# Case Study: A Two-Helix Minibinder on Mediator Subunit 6

The target is Mediator of RNA polymerase II transcription subunit 6, from Cyanidiaceae.

Target sequence: MDELNSPLGERAQGASLAHVVWSDPQWLERYPLTFENVLTYFSRSPFYDPTCNNELVRMQMHPELQGEMLYYTQREEELLLGMQGVEYVPLCSSDAHELFIIRKQVRRSADEVHVTNLYYILYGQVYEAPAFSTVLLVRLRQSADFLVRSLGLLRQWLSKKEYGEPGATGHGHEDTLLLQLLRKAQQRNRQL

Starting design: SRKRRLLLKIIDIIEELIRRVRELEEEMEEDEDDEDIDEEIEEILQEIAVGLHAIIPILQMPS

Predicted starting complex, target first:
């Protein structure tokens, strides 16, 4: 076994985690992800700060269950409002629990937080996403109708390809729409 | 393929998030400046942007 399996090696060769994709397949075999348990899953990743306020609250609420399956609840959310420091908030999940978004933030009061990082979990794989500026979010909002139309066309293209339409060469048209969508999103990210 | 199914699923997620933004925008049309609604819209837009960013690693997957 190499040094990467040591406790220090599990941090993925130093401080930078920007290119790390993490998962724990053995955990996922035992526990289907839900909105309530996704933070417990995330807490096993290198992106989790073990000194965060979520960890403090969870140990206080469940001292005999340390390291067991814990659920993110409204009670944890309420307790975090009264604390200062690093916290993680699960923001959403899809109906089928294939995508989750987690926000890392520093809380100074019940009404004052500073967002530091966003993470997404796609089929149990955890990624770090860049922070998006307000300018980019405004541009995304203004493009929502175009985005809906483009996603609808992409869905149609992907469905036809799954049916295996013979000689369906929609590659040119639908690939062009996908490329337009991706270029637009990429362009807006550059205008940070 | 896995790539195709992941793309379809990410599309489902993004479309639902856009629907939630549109519902909140309709709620705002009847009212004053509602800071809670504006903040919720911004949070959902961040989630949409994350979903779009997630398309990149899916496209880079081997089939």
């Amino acid at each position: 076994m190499d040094e990467l399996n040591s406790p220090l090696g599990e941090r993925a060769q130093g401080a930078s985690l920007a290119h790390v994709v993490w998962s724990d397949p053995q955990w996922l075999e035992r526990y289907p992800l839900t909105f309530e348990n996704v933070l417990t899953y995330f807490s096993r990743s290198p992106f989790y700060d073990p000194t965060c306020n979520n960890e403090l609250v969870r140990m206080q609420m469940h001292p005999e269950l340390q390291g067991e399956m814990l659920y993110y609840t409204q009670r944890e959310e309420e307790l975090l409002l009264g604390m200062q420091g690093v916290e993680y908030v699960p923001l959403c999940s899809s109906d089928a629990h294939e995508l989750f978004i987690i926000r890392k933030q520093v809380r100074r009061s019940a009404d004052e937080v500073h967002v530091t990082n966003l993470y997404y979990i796609l089929y149990g794989q955890v990624y770090e996403a860049p922070a998006f500026s307000t300018v980019l979010l405004v541009r995304l909002r203004q493009s929502a109708d175009f985005l809906v139309r483009s996603l609808g066309l992409l869905r149609q293209w992907l469905s036809k390809k799954e049916y295996g339409e013979p000689g369906a060469t929609g590659h040119g048209h639908e690939d062009t729409l996908l490329l337009q969508l991706l270029r637009k999103a990429q362009q807006r990210n550059r205008q940070l | 393929s896995r790539k195709r199914r992941l793309l379809l699923k990410i599309i489902d997620i993004i479309e639902e998030l856009i629907r939630r933004v549109r519902e909140l925008e309709e709620e705002m049309e009847e009212d004053e400046d509602d800071e809670d609604i504006d903040e919720e819209i911004e949070e959902i837009l961040q989630e949409i942007a994350v979903g779009l960013h997630a398309i990149i690693p899916i496209l880079q997957m081997p089939s």

Every structure and every binding effect described here is computed, not measured, and could be wrong.

## 1. K9E/L59V

What K9E/L59V does to binding is weaken it, by a large predicted margin, so the starting design remains the running best. Binder Lys9, on the first helix, forms a salt bridge with target Glu98. Binder Leu59, on the second helix, rests against target Leu178. Neither new side chain can be placed with confidence, so the replacement contacts are unknown. Glu9 would bring negative charge towards an acidic residue, which may contribute, but the two replacements cannot be separated.

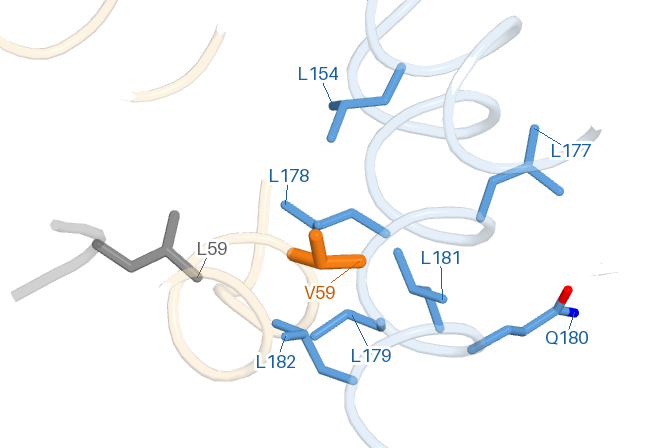
L59V laid onto the earlier design's pose, near target Leu178 and Leu181; old side chain gray, new one orange, target residues blue. These views use one predicted model apiece and draw its polar contacts as dashes; a bond that most other predictions lack is treated as absent in the text.

## 2. L45E/A54I

In this binder, L45E/A54I is predicted to reduce binding, and the running best is unchanged. Both positions lie on the second helix. Leu45 touches target Leu137 and Arg141; Glu45 keeps both contacts and adds a salt bridge to Arg141. Ala54 touches target Tyr120, and Ile54 reaches Leu99 as well. The pose shifts, and binder Ile13 loses Ser94 and Leu99 of the target. A charged group beside Leu137 is probably a poor match, though the pair leaves the cause open.

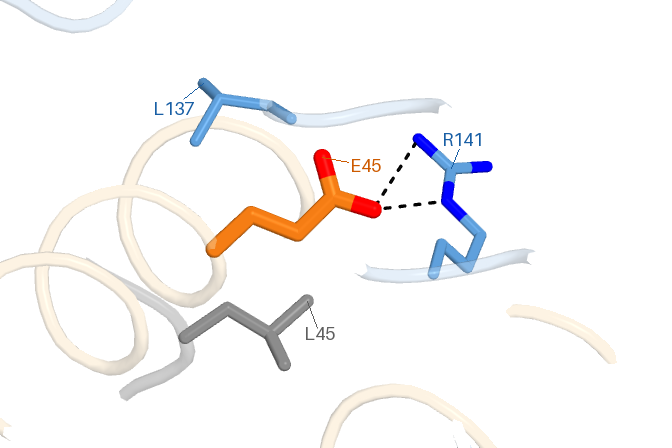
L45E beside target Leu137 and Arg141.

## 3. Q46M/P57R

Scoring Q46M/P57R suggests better binding to the target, and this design becomes the running best. Both replacements are on the second helix. Gln46 lies against target Leu118 and Leu137; Met46 meets Val115, Phe132 and Leu137. Pro57 touches target Tyr127, while Arg57 keeps that contact, adds Tyr120 and hydrogen-bonds to it. The pose shifts again. A nonpolar methionine plausibly suits this greasy pocket better than a polar glutamine, but Arg57 may deserve some or all of the credit.

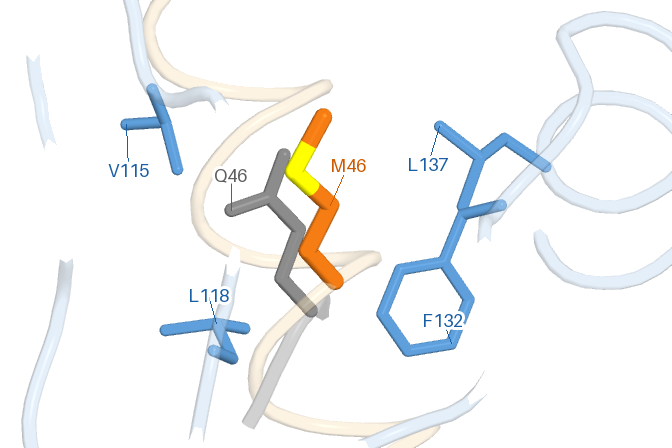
Q46M among target Val115, Leu118, Phe132 and Leu137.

## 4. D38E/H53F

What D38E/H53F does to binding is strengthen it, according to the prediction, and the pair is carried forward as the new running best. Both residues belong to the second helix. Asp38 has only a marginal contact with target Arg141, whereas the longer Glu38 forms a salt bridge with it. His53 touches target Tyr120 and Pro130 and hydrogen-bonds to Tyr120; Phe53 keeps the contacts but gives up the hydrogen bond. The added charge pair may explain the gain, though the share due to Phe53 is unknown.

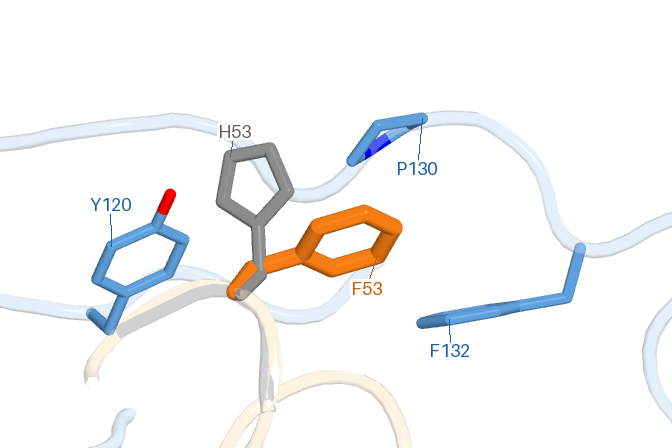
H53F near target Tyr120, Pro130 and Phe132, with the old binder laid onto the new pose.

## 5. K3L/E38L

In this binder, K3L/E38L is predicted to reduce binding greatly, and the running best stands. Lys3, near the start of the first helix, only grazes target Tyr123; Leu3 makes a fuller contact there. On the second helix, Glu38 holds its salt bridge with target Arg141, and Leu38 has no steady contact with the target at all. Leucine cannot pair with arginine's charge, so the lost salt bridge is a likely contributor to the drop, although K3L is not tested alone.

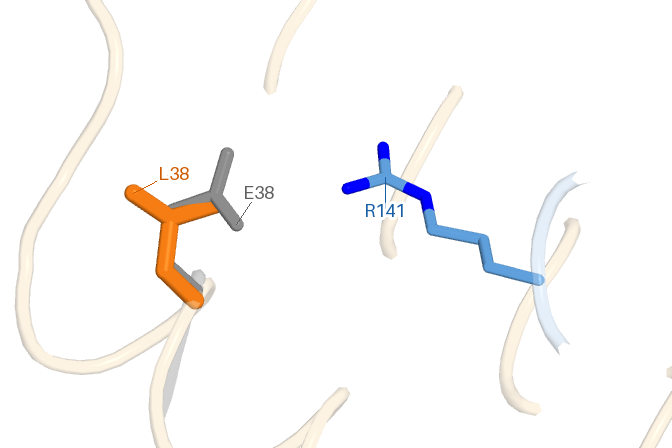
E38L beside target Arg141.

## 6. I13D

Scoring I13D suggests essentially unchanged binding to the target, so the running best is kept. In the current pose, Ile13 on the first helix has no steady contact with the target, and neither does Asp13. Elsewhere, binder Lys9 loses a salt bridge with target Asp95, while binder Arg4 gains a hydrogen bond to the backbone of target Leu158. With nothing at position 13 engaged before or after, a neutral result is plausible.

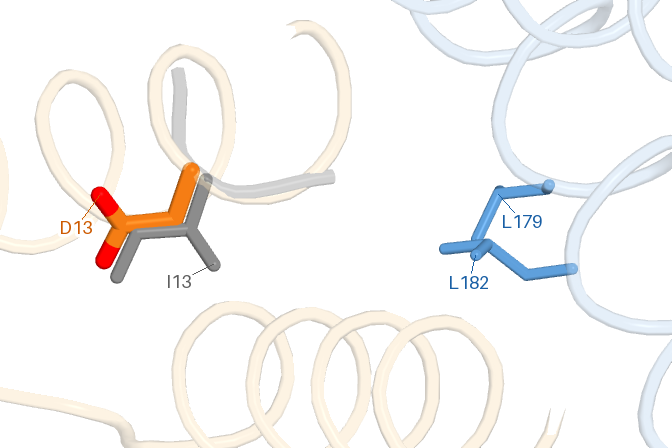
I13D, with target Leu179 and Leu182.

## 7. L45F/F53W

What L45F/F53W does to binding is weaken it, in the model's estimate, and the running best stays in place. On the second helix, Leu45 touches target Leu137, Leu140 and Arg141; Phe45 loses Leu137. Trp53 touches the same target residues as Phe53, Tyr120 and Pro130. Nearby, binder Met46 loses target Phe132 and binder Ile48 loses Leu140. The larger rings may disturb this close-fitting surface, but the pair does not show which of them matters.

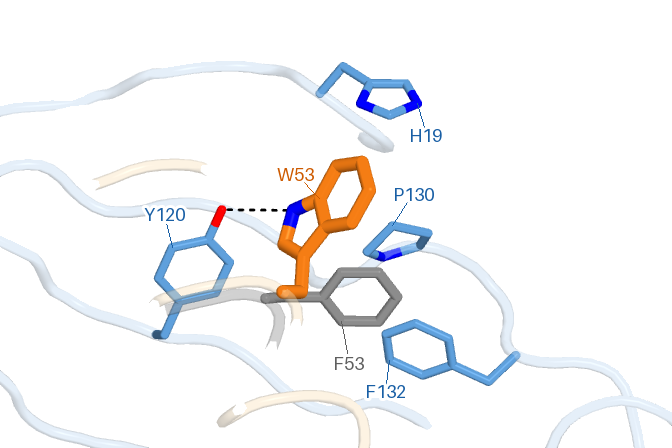
F53W near target His19, Tyr120, Pro130 and Phe132.

## 8. R22Y

In this binder, R22Y is expected to reduce binding, and the running best is retained. Arg22, on the first helix, forms a salt bridge with target Asp145. Tyr22 replaces it with a hydrogen bond to the same aspartate and a contact with target Ala144. Because this replacement is made alone, the predicted loss belongs to it. The contacts do not settle the reason: the new side chain differs in both charge and shape, and it still engages Asp145.

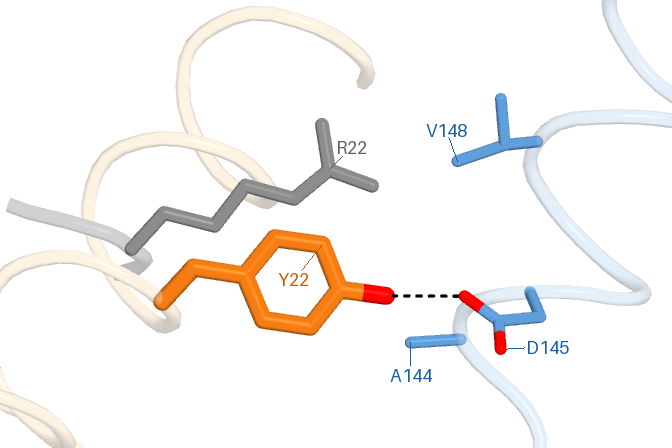
R22Y near target Ala144, Asp145 and Val148.

## 9. I14V/M61I

Scoring I14V/M61I suggests poorer predicted binding to the target, and the running best does not change. Ile14, on the first helix, lies against target Leu151, and the smaller Val14 still does. Met61, in the loop after the second helix, touches target Leu122 and Tyr123; Ile61 keeps only Tyr123. Both changes are between nonpolar residues, so shape and size must be at issue. The lost Leu122 contact may contribute, but valine's smaller surface could do so too.

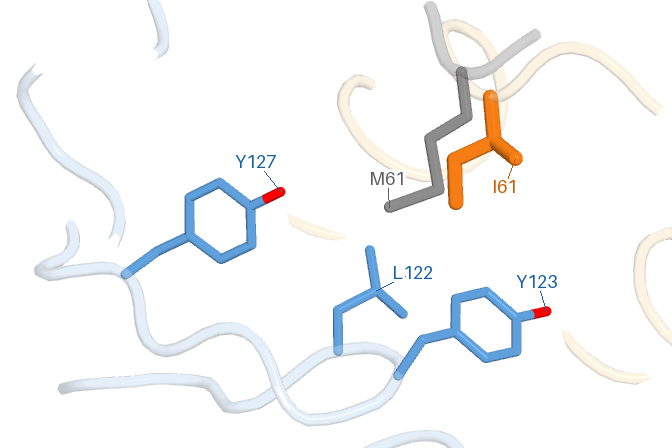
M61I near target Leu122, Tyr123 and Tyr127.

## 10. K9P/R22S

What K9P/R22S does to binding is leave it about as it was, by prediction, so the running best is kept. Both positions are on the first helix. Lys9 loses its salt bridge with target Asp95, and Pro9 touches Glu98 instead. Arg22 loses its salt bridge with target Asp145, and Ser22 has no steady contact. The pose shifts, with binder Ile10 trading target Leu99 for Leu122 and Tyr123. New contacts may offset the lost charge pairs, so neither pair looks indispensable here.

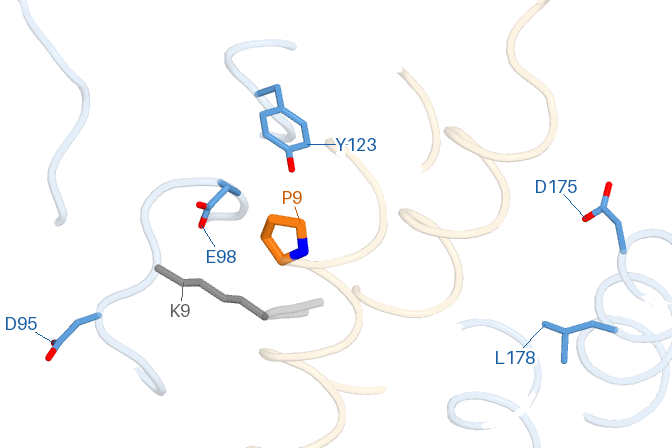
K9P near target Asp95, Glu98, Tyr123, Asp175 and Leu178.

## 11. R4Y/L7W

In this binder, R4Y/L7W is predicted to reduce binding by a large amount, leaving the running best as it is. Both residues are on the first helix. Arg4 touches target Leu158 and Glu162 and forms a salt bridge with that glutamate. Tyr4 touches both, plus Lys161, but carries no charge to pair with Glu162. Leu7 and Trp7 each lie against target Leu158. The lost salt bridge and the bulk of tryptophan are both possible causes.

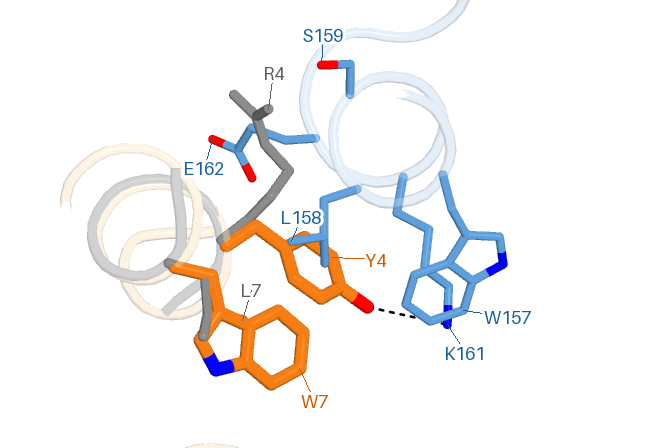
R4Y and L7W near target Trp157, Leu158, Ser159, Lys161 and Glu162.

## 12. D12V/I44E

Scoring D12V/I44E suggests poorer computed binding to the target, and the running best remains. Asp12, on the first helix, forms a salt bridge with target Arg155; Val12 makes only slight contact with it. Ile44, on the second helix, has no steady target contact, and Glu44 has none either. Binder Arg4 also loses its salt bridge with target Glu162. Valine cannot answer arginine's charge, which probably contributes, though an effect of I44E within the binder is not excluded.

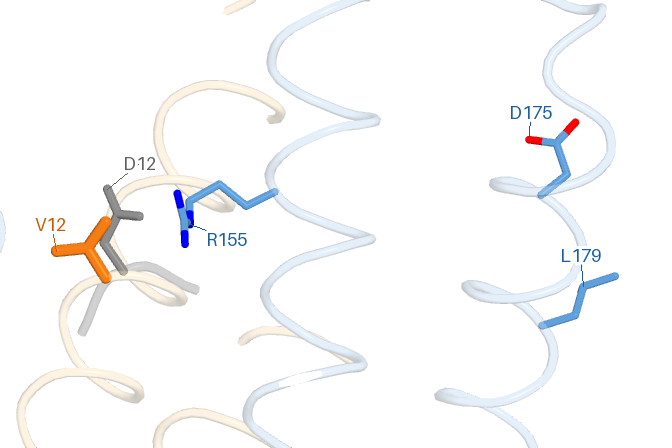
D12V near target Arg155, Asp175 and Leu179.

## 13. F53D/I58V

What F53D/I58V does to binding is weaken it, again as a prediction, and the running best is unchanged. Both positions are on the second helix. Phe53 lies against target Tyr120 and Pro130; Asp53 still touches both and adds a hydrogen bond to Tyr120. Ile58 and Val58 each touch target Leu122. Binder Met46 loses target Phe132, and binder Leu45 and Ile48 lose Leu140. A charged aspartate is probably less at home than phenylalanine on this nonpolar surface, but I58V may share the blame.

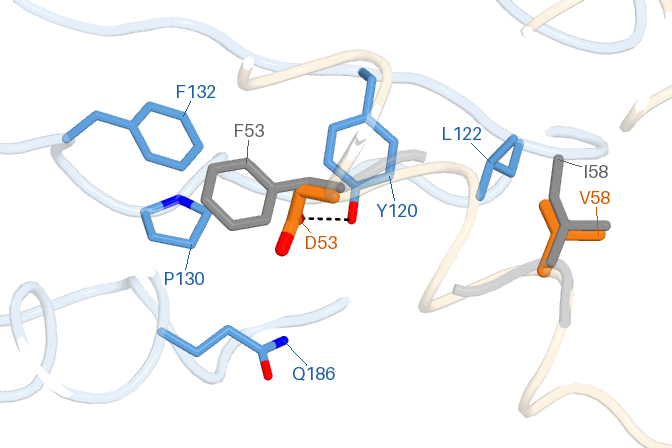
F53D and I58V near target Tyr120, Leu122, Pro130, Phe132 and Gln186.

## 14. E42W/V50I

In this binder, E42W/V50I is modelled to reduce binding, so the running best holds. Both residues are on the second helix. Glu42 is at the margin of target Leu137, while Trp42 rests on Thr134 and Leu137. Val50 touches target Ile101, Leu118 and Tyr120; Ile50 exchanges Tyr120 for Phe132. The direct contacts grow or are merely traded, so they do not explain the loss.

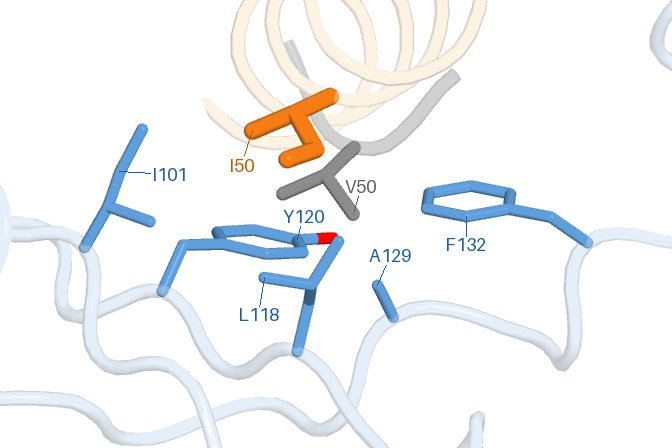
V50I among target Ile101, Leu118, Tyr120, Ala129 and Phe132.

## 15. G51L

Scoring G51L suggests better predicted binding to the target, and this design becomes the running best. Gly51, on the second helix, has no side chain to offer and no steady target contact. Leu51 reaches target Ile101. On the first helix, binder Ile13 gains target Leu177 and Leu178, and binder Glu16 gains Leu178. The replacement stands alone, so the gain is its own; added nonpolar contact is the likely reason.

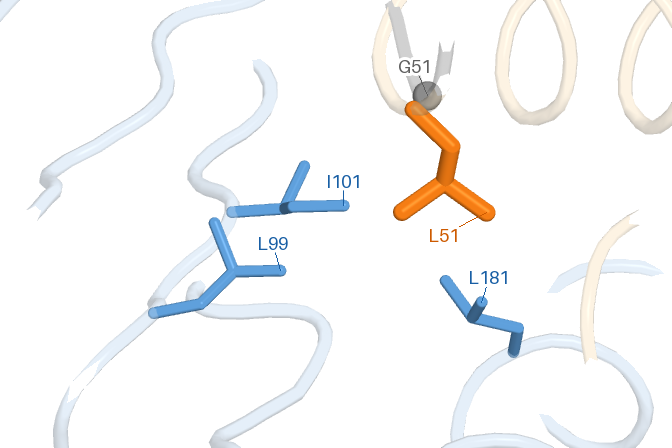
G51L near target Leu99, Ile101 and Leu181.

## 16. I18Y/E43Q

What I18Y/E43Q does to binding is weaken it, by a large predicted margin, and the running best stays as it was. Ile18, on the first helix, touches target Leu147 and Val148; Tyr18 keeps Val148, loses Leu147 and meets Ala144 and Asp145. Glu43, on the second helix, forms salt bridges with target Arg103 and Arg188. Gln43 has only slight contact with Arg103, Val115 and Asn189. Neutral glutamine cannot replace those charge pairs, a probable cause, though I18Y may add to the harm.

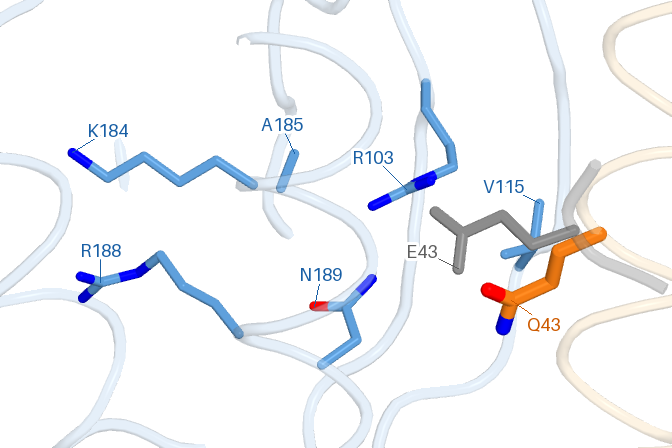
E43Q near target Arg103, Val115, Lys184, Ala185, Arg188 and Asn189.

## The best design

The best design is the one from step 15, which carries D38E, Q46M, G51L, H53F and P57R. It is predicted to bind far better than the start.

Final design: SRKRRLLLKIIDIIEELIRRVRELEEEMEEDEDDEDIEEEIEEILMEIAVLLFAIIRILQMPS

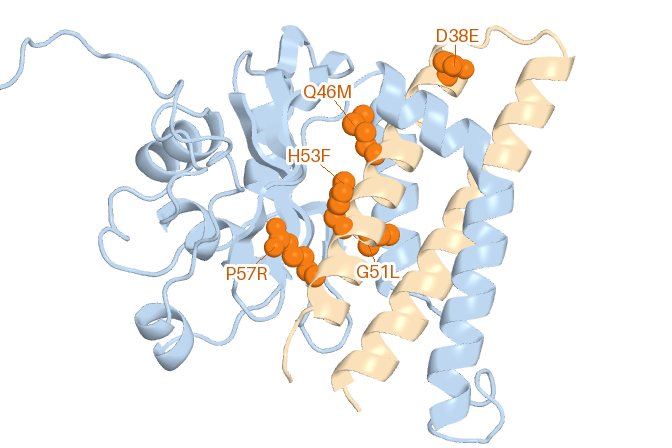
The whole final complex, target pale blue and binder pale orange, with side chains that differ from the start as orange spheres.

## What this target wants from a binder

The predictions favor a nonpolar second-helix face. Leu45, Met46, Val50, Leu51 and Phe53 meet target residues such as Ile101, Leu118, Tyr120, Phe132 and Leu137. Only Leu51 is proven alone; Met46 and Phe53 arrived with partners. Glutamate at 45 and aspartate at 53 belong to losing pairs, as do the larger rings Phe45 and Trp53.

Around that face, the predictions favor acids opposite the target's arginines: Asp12 for Arg155, Glu38 for Arg141, and Glu43 for Arg103 and Arg188. Each pair that removes one of these acids for an uncharged residue is predicted to lose. Arg57, next to target Tyr120 and Tyr127, also arrived in a winning pair.

On the first helix, keeping Arg4 and Leu7 near target Leu158 and Glu162 is the safer choice. Positions 9 and 22 are more forgiving: proline and serine together are tolerated, but tyrosine at 22 is not favored. Position 13 tolerated aspartate before Leu51 arrived; Ile13 now touches target Leu177 and Leu178, so that freedom may no longer hold.

Above all, the predictions advise against judging a replacement by its contacts alone, since several that keep or gain them still lose.